# Designing an antibody Fv against a Tessaracoccus fibronectin type-III domain-containing protein

Target sequence: MSGFKTQLSRLTRLPWCCRPPAAPSGLTATPGGGSAEVQVTWDPLAASASVAHYRVYRRKTTGQFDLLAVVTADALGLLEPGRLGVVDAPDYWPWPSGGDPSAERCYAVSAVSTRGLEGPMSGLACALPL

Starting Fv, with each chain numbered sequentially: VH: QVQLVQSGAEVKKPGSSVKVSCKASGGRVRRAYISWVRQAPGQGLEWMGGILIKSGTANYAQKFQGRVTITADESTSTAYMELSSLRSEDTAVYYCARINLLLLYFEFWGQGTLVTVSS VL: DIQMTQSPSSLSASVGDRVTITCRASQSDGYGVNWYQQKPGKAPKLLIYAADELESGVPSRFSGSGSGTDFTLTISSLQPEDFATYYCQQGTISLSTFGQGTKVEIK

Every structure and binding verdict here comes from computation rather than experiment.

## CDR-H3 and the surrounding loops

Q: The first mutant combines VH p.Leu102Val and VH p.Leu103Trp in CDR-H3. VH Leu102 packs against target Ala69, Val86, Tyr92 and Trp93 and shares a backbone hydrogen bond with Val70; VH Leu103 touches Pro94 and Trp95. (Residues without VH or VL are the target's.) Does the modelled complex tighten or loosen?

A: It loosens, so the starting design stays. No reliable pose emerges, leaving neither mutation individually accountable.

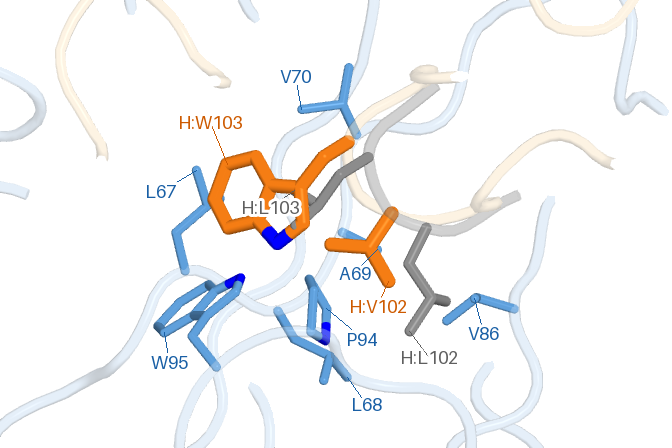
VH p.Leu102Val and VH p.Leu103Trp, laid onto the earlier pose near Ala69, Val86 and Trp95, with old side chains gray, new ones orange and target residues blue. Throughout, dashed lines are the polar contacts of just the one model drawn; the text goes by what most predictions agree on, which may be fewer bonds.

Q: VH p.Leu103Phe replaces the leucine against Pro94 and Trp95, while VL p.Ser28Arg replaces a CDR-L1 serine grazing Thr114 and Gly116. Is this mutant predicted to bind more strongly than the starting design?

A: No, about equally, and it is set aside. VH Phe103 packs against Leu67 and Trp95, and VL Arg28 hydrogen-bonds to the Arg115 backbone. Lost contacts from VH Asn100 and VH Leu104 may offset these gains.

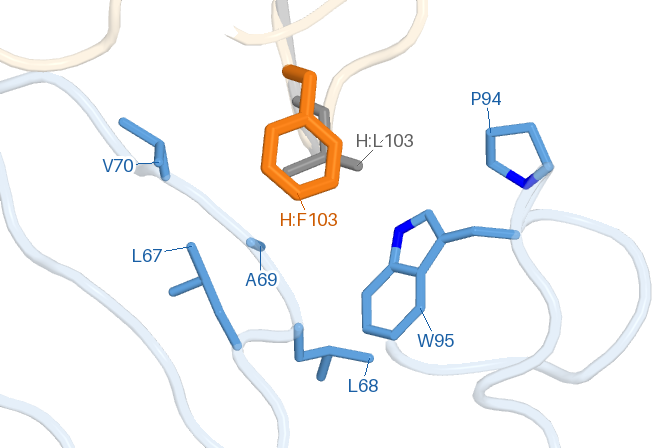
VH p.Leu103Phe near Leu67, Pro94 and Trp95.

Q: VH Tyr105 in CDR-H3 rests on Pro94, which VL Glu55 in CDR-L2 only brushes. Do VH p.Tyr105Leu and VL p.Glu55Phe weaken or strengthen the predicted association?

A: They do neither and are not kept. Neither new residue holds a steady contact, suggesting that this Pro94 packing contributes little.

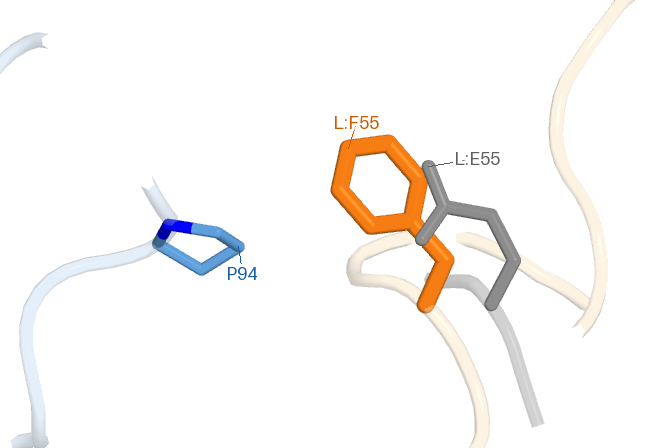
VL p.Glu55Phe near Pro94.

## CDR-L1 and the other binding loops

Q: VH p.Arg30Lys changes a CDR-H1 residue skimming Gly33, Gly34 and Glu37. VL p.Gly30Ser changes a CDR-L1 glycine whose backbone hydrogen-bonds to Arg55. Which is expected to bind more strongly, mutant or starting design?

A: The mutant appears stronger and becomes the best design so far. VH Lys30 has no lasting contact, VL Ser30 retains the backbone bond, and VH Leu103 gains Ala69. Serine may restrict the loop's flexibility, but the contacts offer no clear explanation.

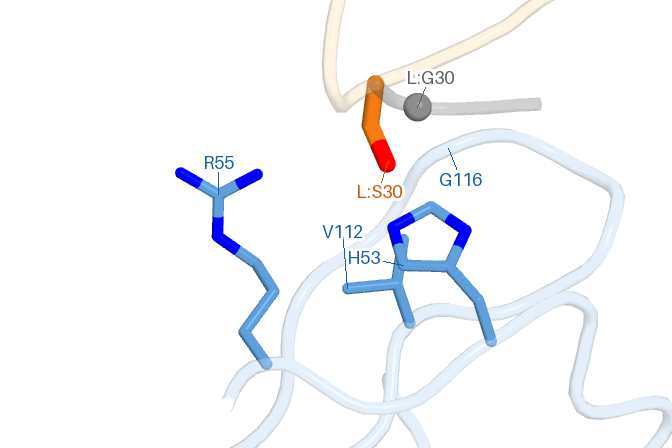
VL p.Gly30Ser near His53 and Arg55.

Q: VL Tyr31 packs against His53 and Val70, while VL Gly91 in CDR-L3 has no steady target contact. Is VL p.Tyr31Ser with VL p.Gly91Leu favourable or unfavourable for predicted binding?

A: Favourable, and both are carried forward. VL Ser31 only grazes His53, Val70 and Thr72, and VL Leu91 makes no stable contact. Removing the bulky ring may let the loops settle differently, though the contacts alone do not explain the gain.

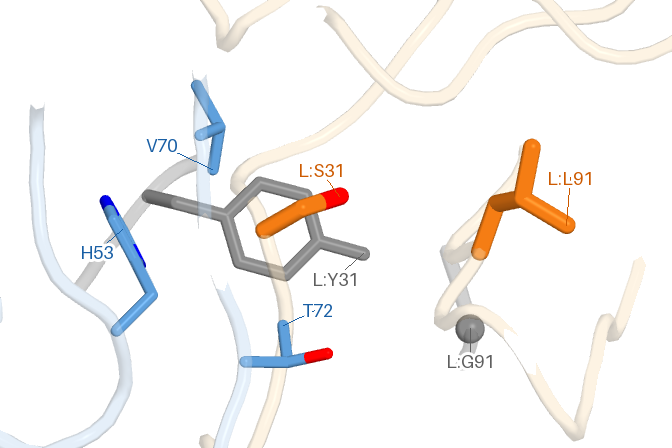
VL p.Tyr31Ser and VL p.Gly91Leu near His53, Val70 and Thr72, with the old binder laid onto the new pose.

Q: VH Leu102 now contacts Ala69, Val70 and Val86, and VH Leu103 lies along Leu67, Leu68 and Ala69. What consequence do VH p.Leu102Ile and VH p.Leu103Trp have for modelled binding?

A: It becomes much weaker, and both are dropped. Again there is no trustworthy pose. Isoleucine, like valine, branches next to the backbone and may fit poorly here, but both have been tested alongside the bulky tryptophan.

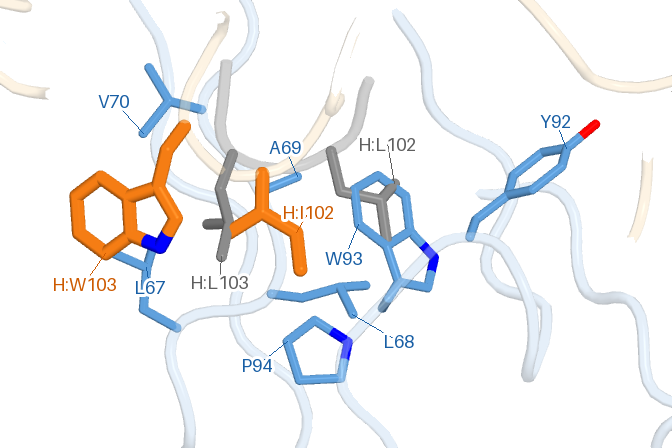
VH p.Leu102Ile and VH p.Leu103Trp near Leu67, Leu68, Ala69 and Val70.

Q: The VL Ser30 backbone now hydrogen-bonds to His53, and VL Ser94 in CDR-L3 bonds to Asp74 through backbone and side chain. Do VL p.Ser30Asn and VL p.Ser94Thr tighten or loosen the computed complex?

A: Neither, so the serines stay. These hydrogen bonds all survive, probably because asparagine offers the same backbone and threonine keeps a hydroxyl. VL Thr94 adds packing against Asp74 without evident benefit.

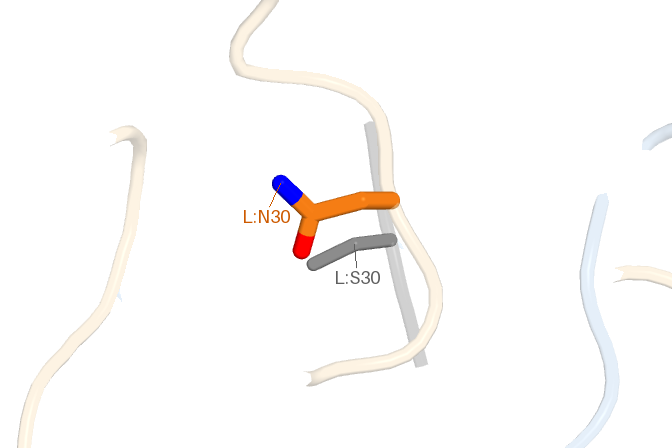
VL p.Ser30Asn, with no target residue close enough to be drawn.

Q: VL p.Gly32Val replaces a CDR-L1 glycine in marginal contact with His53. Is this mutant a stronger predicted binder than the best design so far?

A: Yes, and it is kept; as the only mutation, it earns the credit. VL Val32 packs against His53, VL Ser30 gains hydrogen bonds to the Ala52 and Ala73 backbones, and VL Ser31 pairs its backbone with Ala52. Valine plausibly fills a gap and steadies the loop, outweighing lost contacts with Leu68 and Thr114.

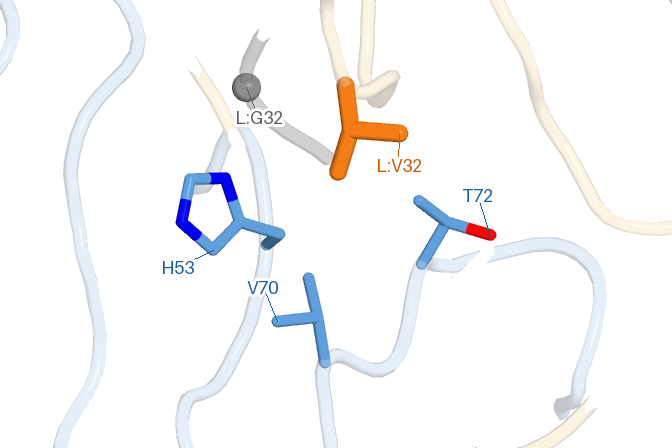
VL p.Gly32Val near His53, Val70 and Thr72.

## The Leu67–Val70 strand and its neighbours

Q: VH Leu104 packs against Val70. VL Ile93 touches Ala75, and its backbone hydrogen-bonds to Asp74. Do VH p.Leu104Phe and VL p.Ile93Tyr weaken or strengthen the modelled association?

A: They weaken it greatly and are discarded. VL Tyr93 keeps the old contacts and reaches Leu78, but VH Phe104 hardly meets Val70. CDR-L1 also loses its His53 packing and bonds to Ala52 and Ala73, suggesting that one or both rings displace the Fv.

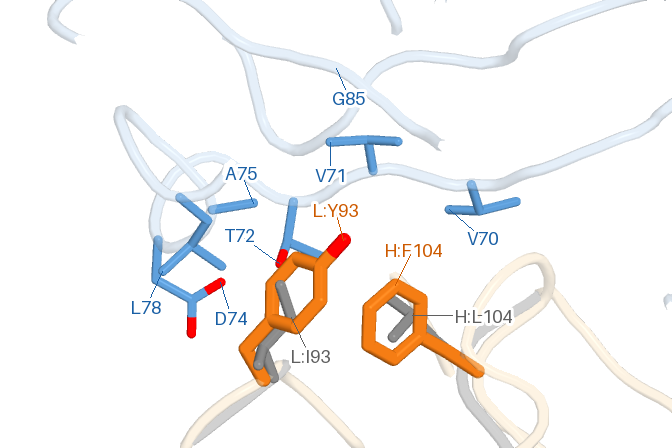
VL p.Ile93Tyr and VH p.Leu104Phe near Val70, Asp74, Ala75 and Leu78.

Q: VH p.Leu103Trp replaces the leucine on Leu67 and Ala69. VL p.Glu53Gln replaces a CDR-L2 glutamate that forms a salt bridge with Arg55 and touches Leu67. Which is predicted to bind more strongly, this mutant or the best design so far?

A: The best design so far, which stays. VH Trp103 contacts Leu68 and Trp93, but VL Gln53 loses hold of the target, and the CDR-L1 bonds to Ala52 and Ala73 disappear. The missing charge, the larger ring or both could be responsible.

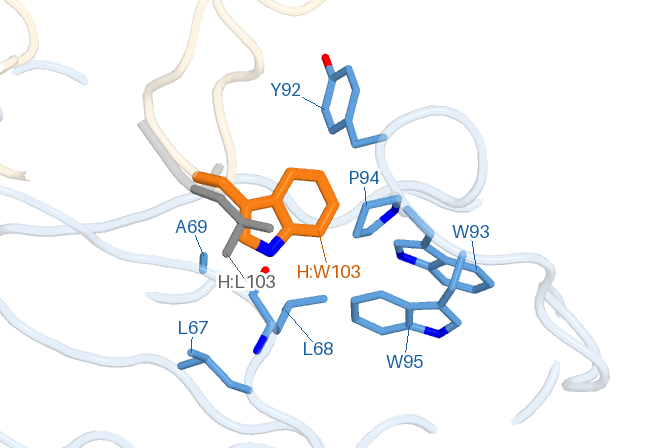
VH p.Leu103Trp near Leu67, Leu68, Ala69 and Trp93.

Q: VH Lys30 has no steady contact, whereas VH Leu102 packs against Ala69, Val86 and Tyr92 and bonds to Val70. Is VH p.Lys30Phe with VH p.Leu102Glu favourable or unfavourable for computed binding?

A: Strongly unfavourable, so neither is retained. VH Phe30 also finds no partner. VH Glu102 keeps Ala69 and the backbone bond but loses Val86 and Tyr92. Placing a charge in this nonpolar patch is the likelier cost.

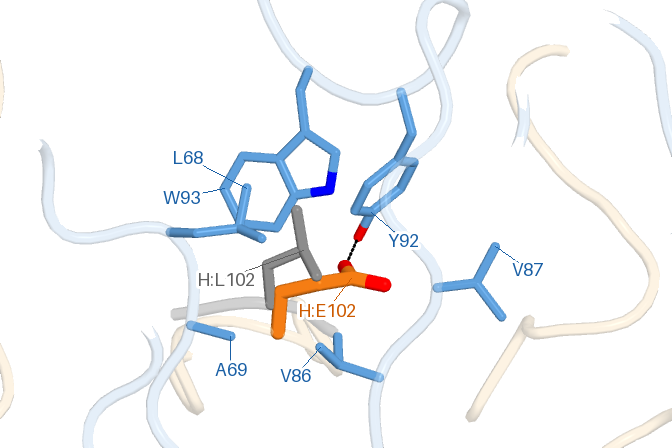
VH p.Leu102Glu near Ala69, Val86 and Tyr92.

Q: VH p.Leu102His changes that same leucine, and VL p.Ser30Tyr replaces the serine bonded to the Ala52 and Ala73 backbones. What consequence do they have for predicted binding?

A: Binding becomes weaker, and both are left behind. VH His102 preserves the leucine's contacts and adds a hydrogen bond to the Val87 backbone. VL Tyr30 packs against Ala73 and Asp74 but forfeits the serine's bonds, and VL Asp52 loses its salt bridge to Arg55. The tyrosine may crowd CDR-L1, although a cost from histidine cannot be excluded.

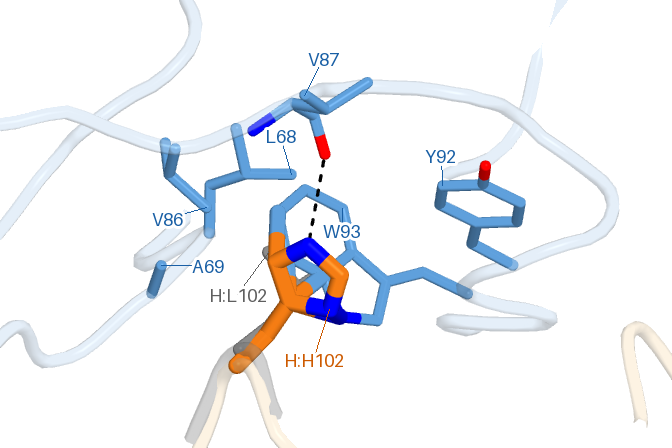
VH p.Leu102His near Ala69, Val86, Val87 and Tyr92.

## The Asp74 helix and the Asp91 loop

Q: VL p.Ile93Met replaces the isoleucine that touches Ala75 and bonds to Asp74 through its backbone. Does the modelled complex tighten or loosen?

A: Neither, and isoleucine stays. VL Met93 keeps both interactions and adds packing against Asp74. A flexible nonpolar side chain seems to serve equally well.

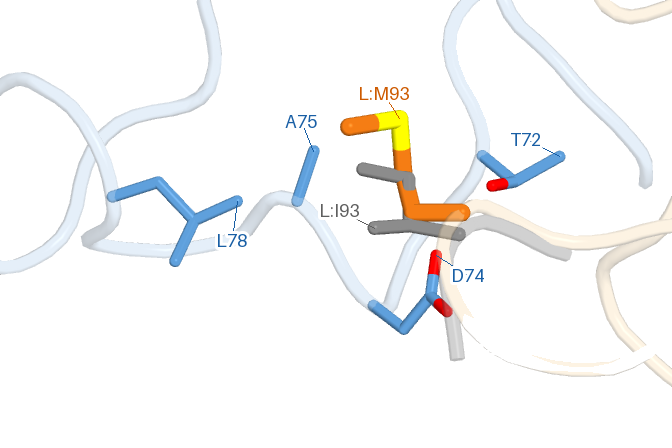
VL p.Ile93Met near Asp74, Ala75 and Leu78.

Q: VH Arg28 in CDR-H1 forms a salt bridge with Asp91, and VL Thr92 hydrogen-bonds to and packs against Asp74. Do VH p.Arg28Asn and VL p.Thr92Asn give a stronger predicted binder than the best design so far?

A: Yes, and both are kept. VH Asn28 merely brushes Glu37, Pro90 and Asp91, while VL Asn92 packs against Thr72 and Asp74 without the hydrogen bond. VL Glu53 gains packing against Arg55. The fit may improve overall, but the contacts do not show which mutation helps.

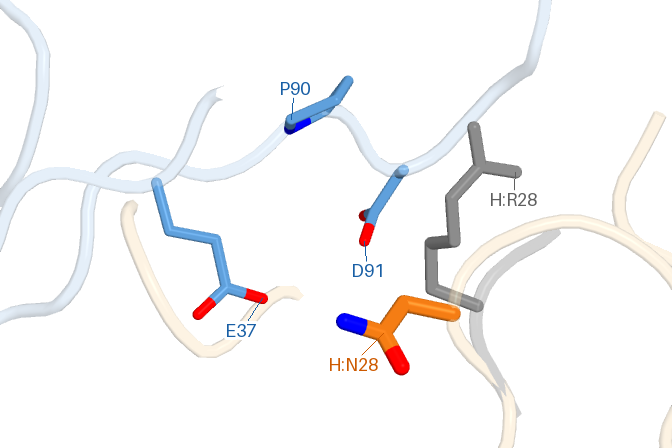
VH p.Arg28Asn near Glu37, Pro90 and Asp91.

## What this target wants from a binder

That last mutant is the best overall, with a confidently modelled interface and far stronger predicted binding than the start. It carries VH p.Arg28Asn and p.Arg30Lys, plus VL p.Gly30Ser, p.Tyr31Ser, p.Gly32Val, p.Gly91Leu and p.Thr92Asn.

Final sequence: VH: QVQLVQSGAEVKKPGSSVKVSCKASGGNVKRAYISWVRQAPGQGLEWMGGILIKSGTANYAQKFQGRVTITADESTSTAYMELSSLRSEDTAVYYCARINLLLLYFEFWGQGTLVTVSS VL: DIQMTQSPSSLSASVGDRVTITCRASQSDSSVVNWYQQKPGKAPKLLIYAADELESGVPSRFSGSGSGTDFTLTISSLQPEDFATYYCQQLNISLSTFGQGTKVEIK

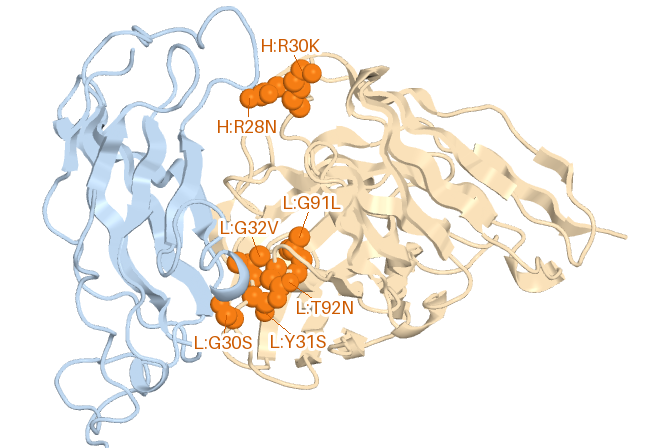
The final complex, with the target pale blue, the binder pale orange and side chains that differ from the start as orange spheres.

The predictions favor leucines at VH 102–104 against the nonpolar Leu67–Val70 strand and Val86, with a backbone bond to Val70. In CDR-L1, they favor small residues at VL 30 and 31, bonding to the Ala52 and Ala73 backbones, and valine at VL 32 against His53.

At the Asp74 helix, the models support asparagine at VL 92, isoleucine or methionine at VL 93, and a small hydroxyl-bearing residue at VL 94. Complementary charges complete the interface: VL Asp52 and VL Glu53 meet Arg55, VH Arg31 meets Glu37, and VH Arg98 meets Asp91.

The predictions argue against charge or branching near the backbone at VH 102, tryptophan at VH 103, rings at VH 104, VL 30 or VL 93, and neutralising VL Glu53. Each warning comes from paired mutations and is therefore tentative. Throughout, preserving the fit of neighbouring loops appears to matter more than adding a local contact.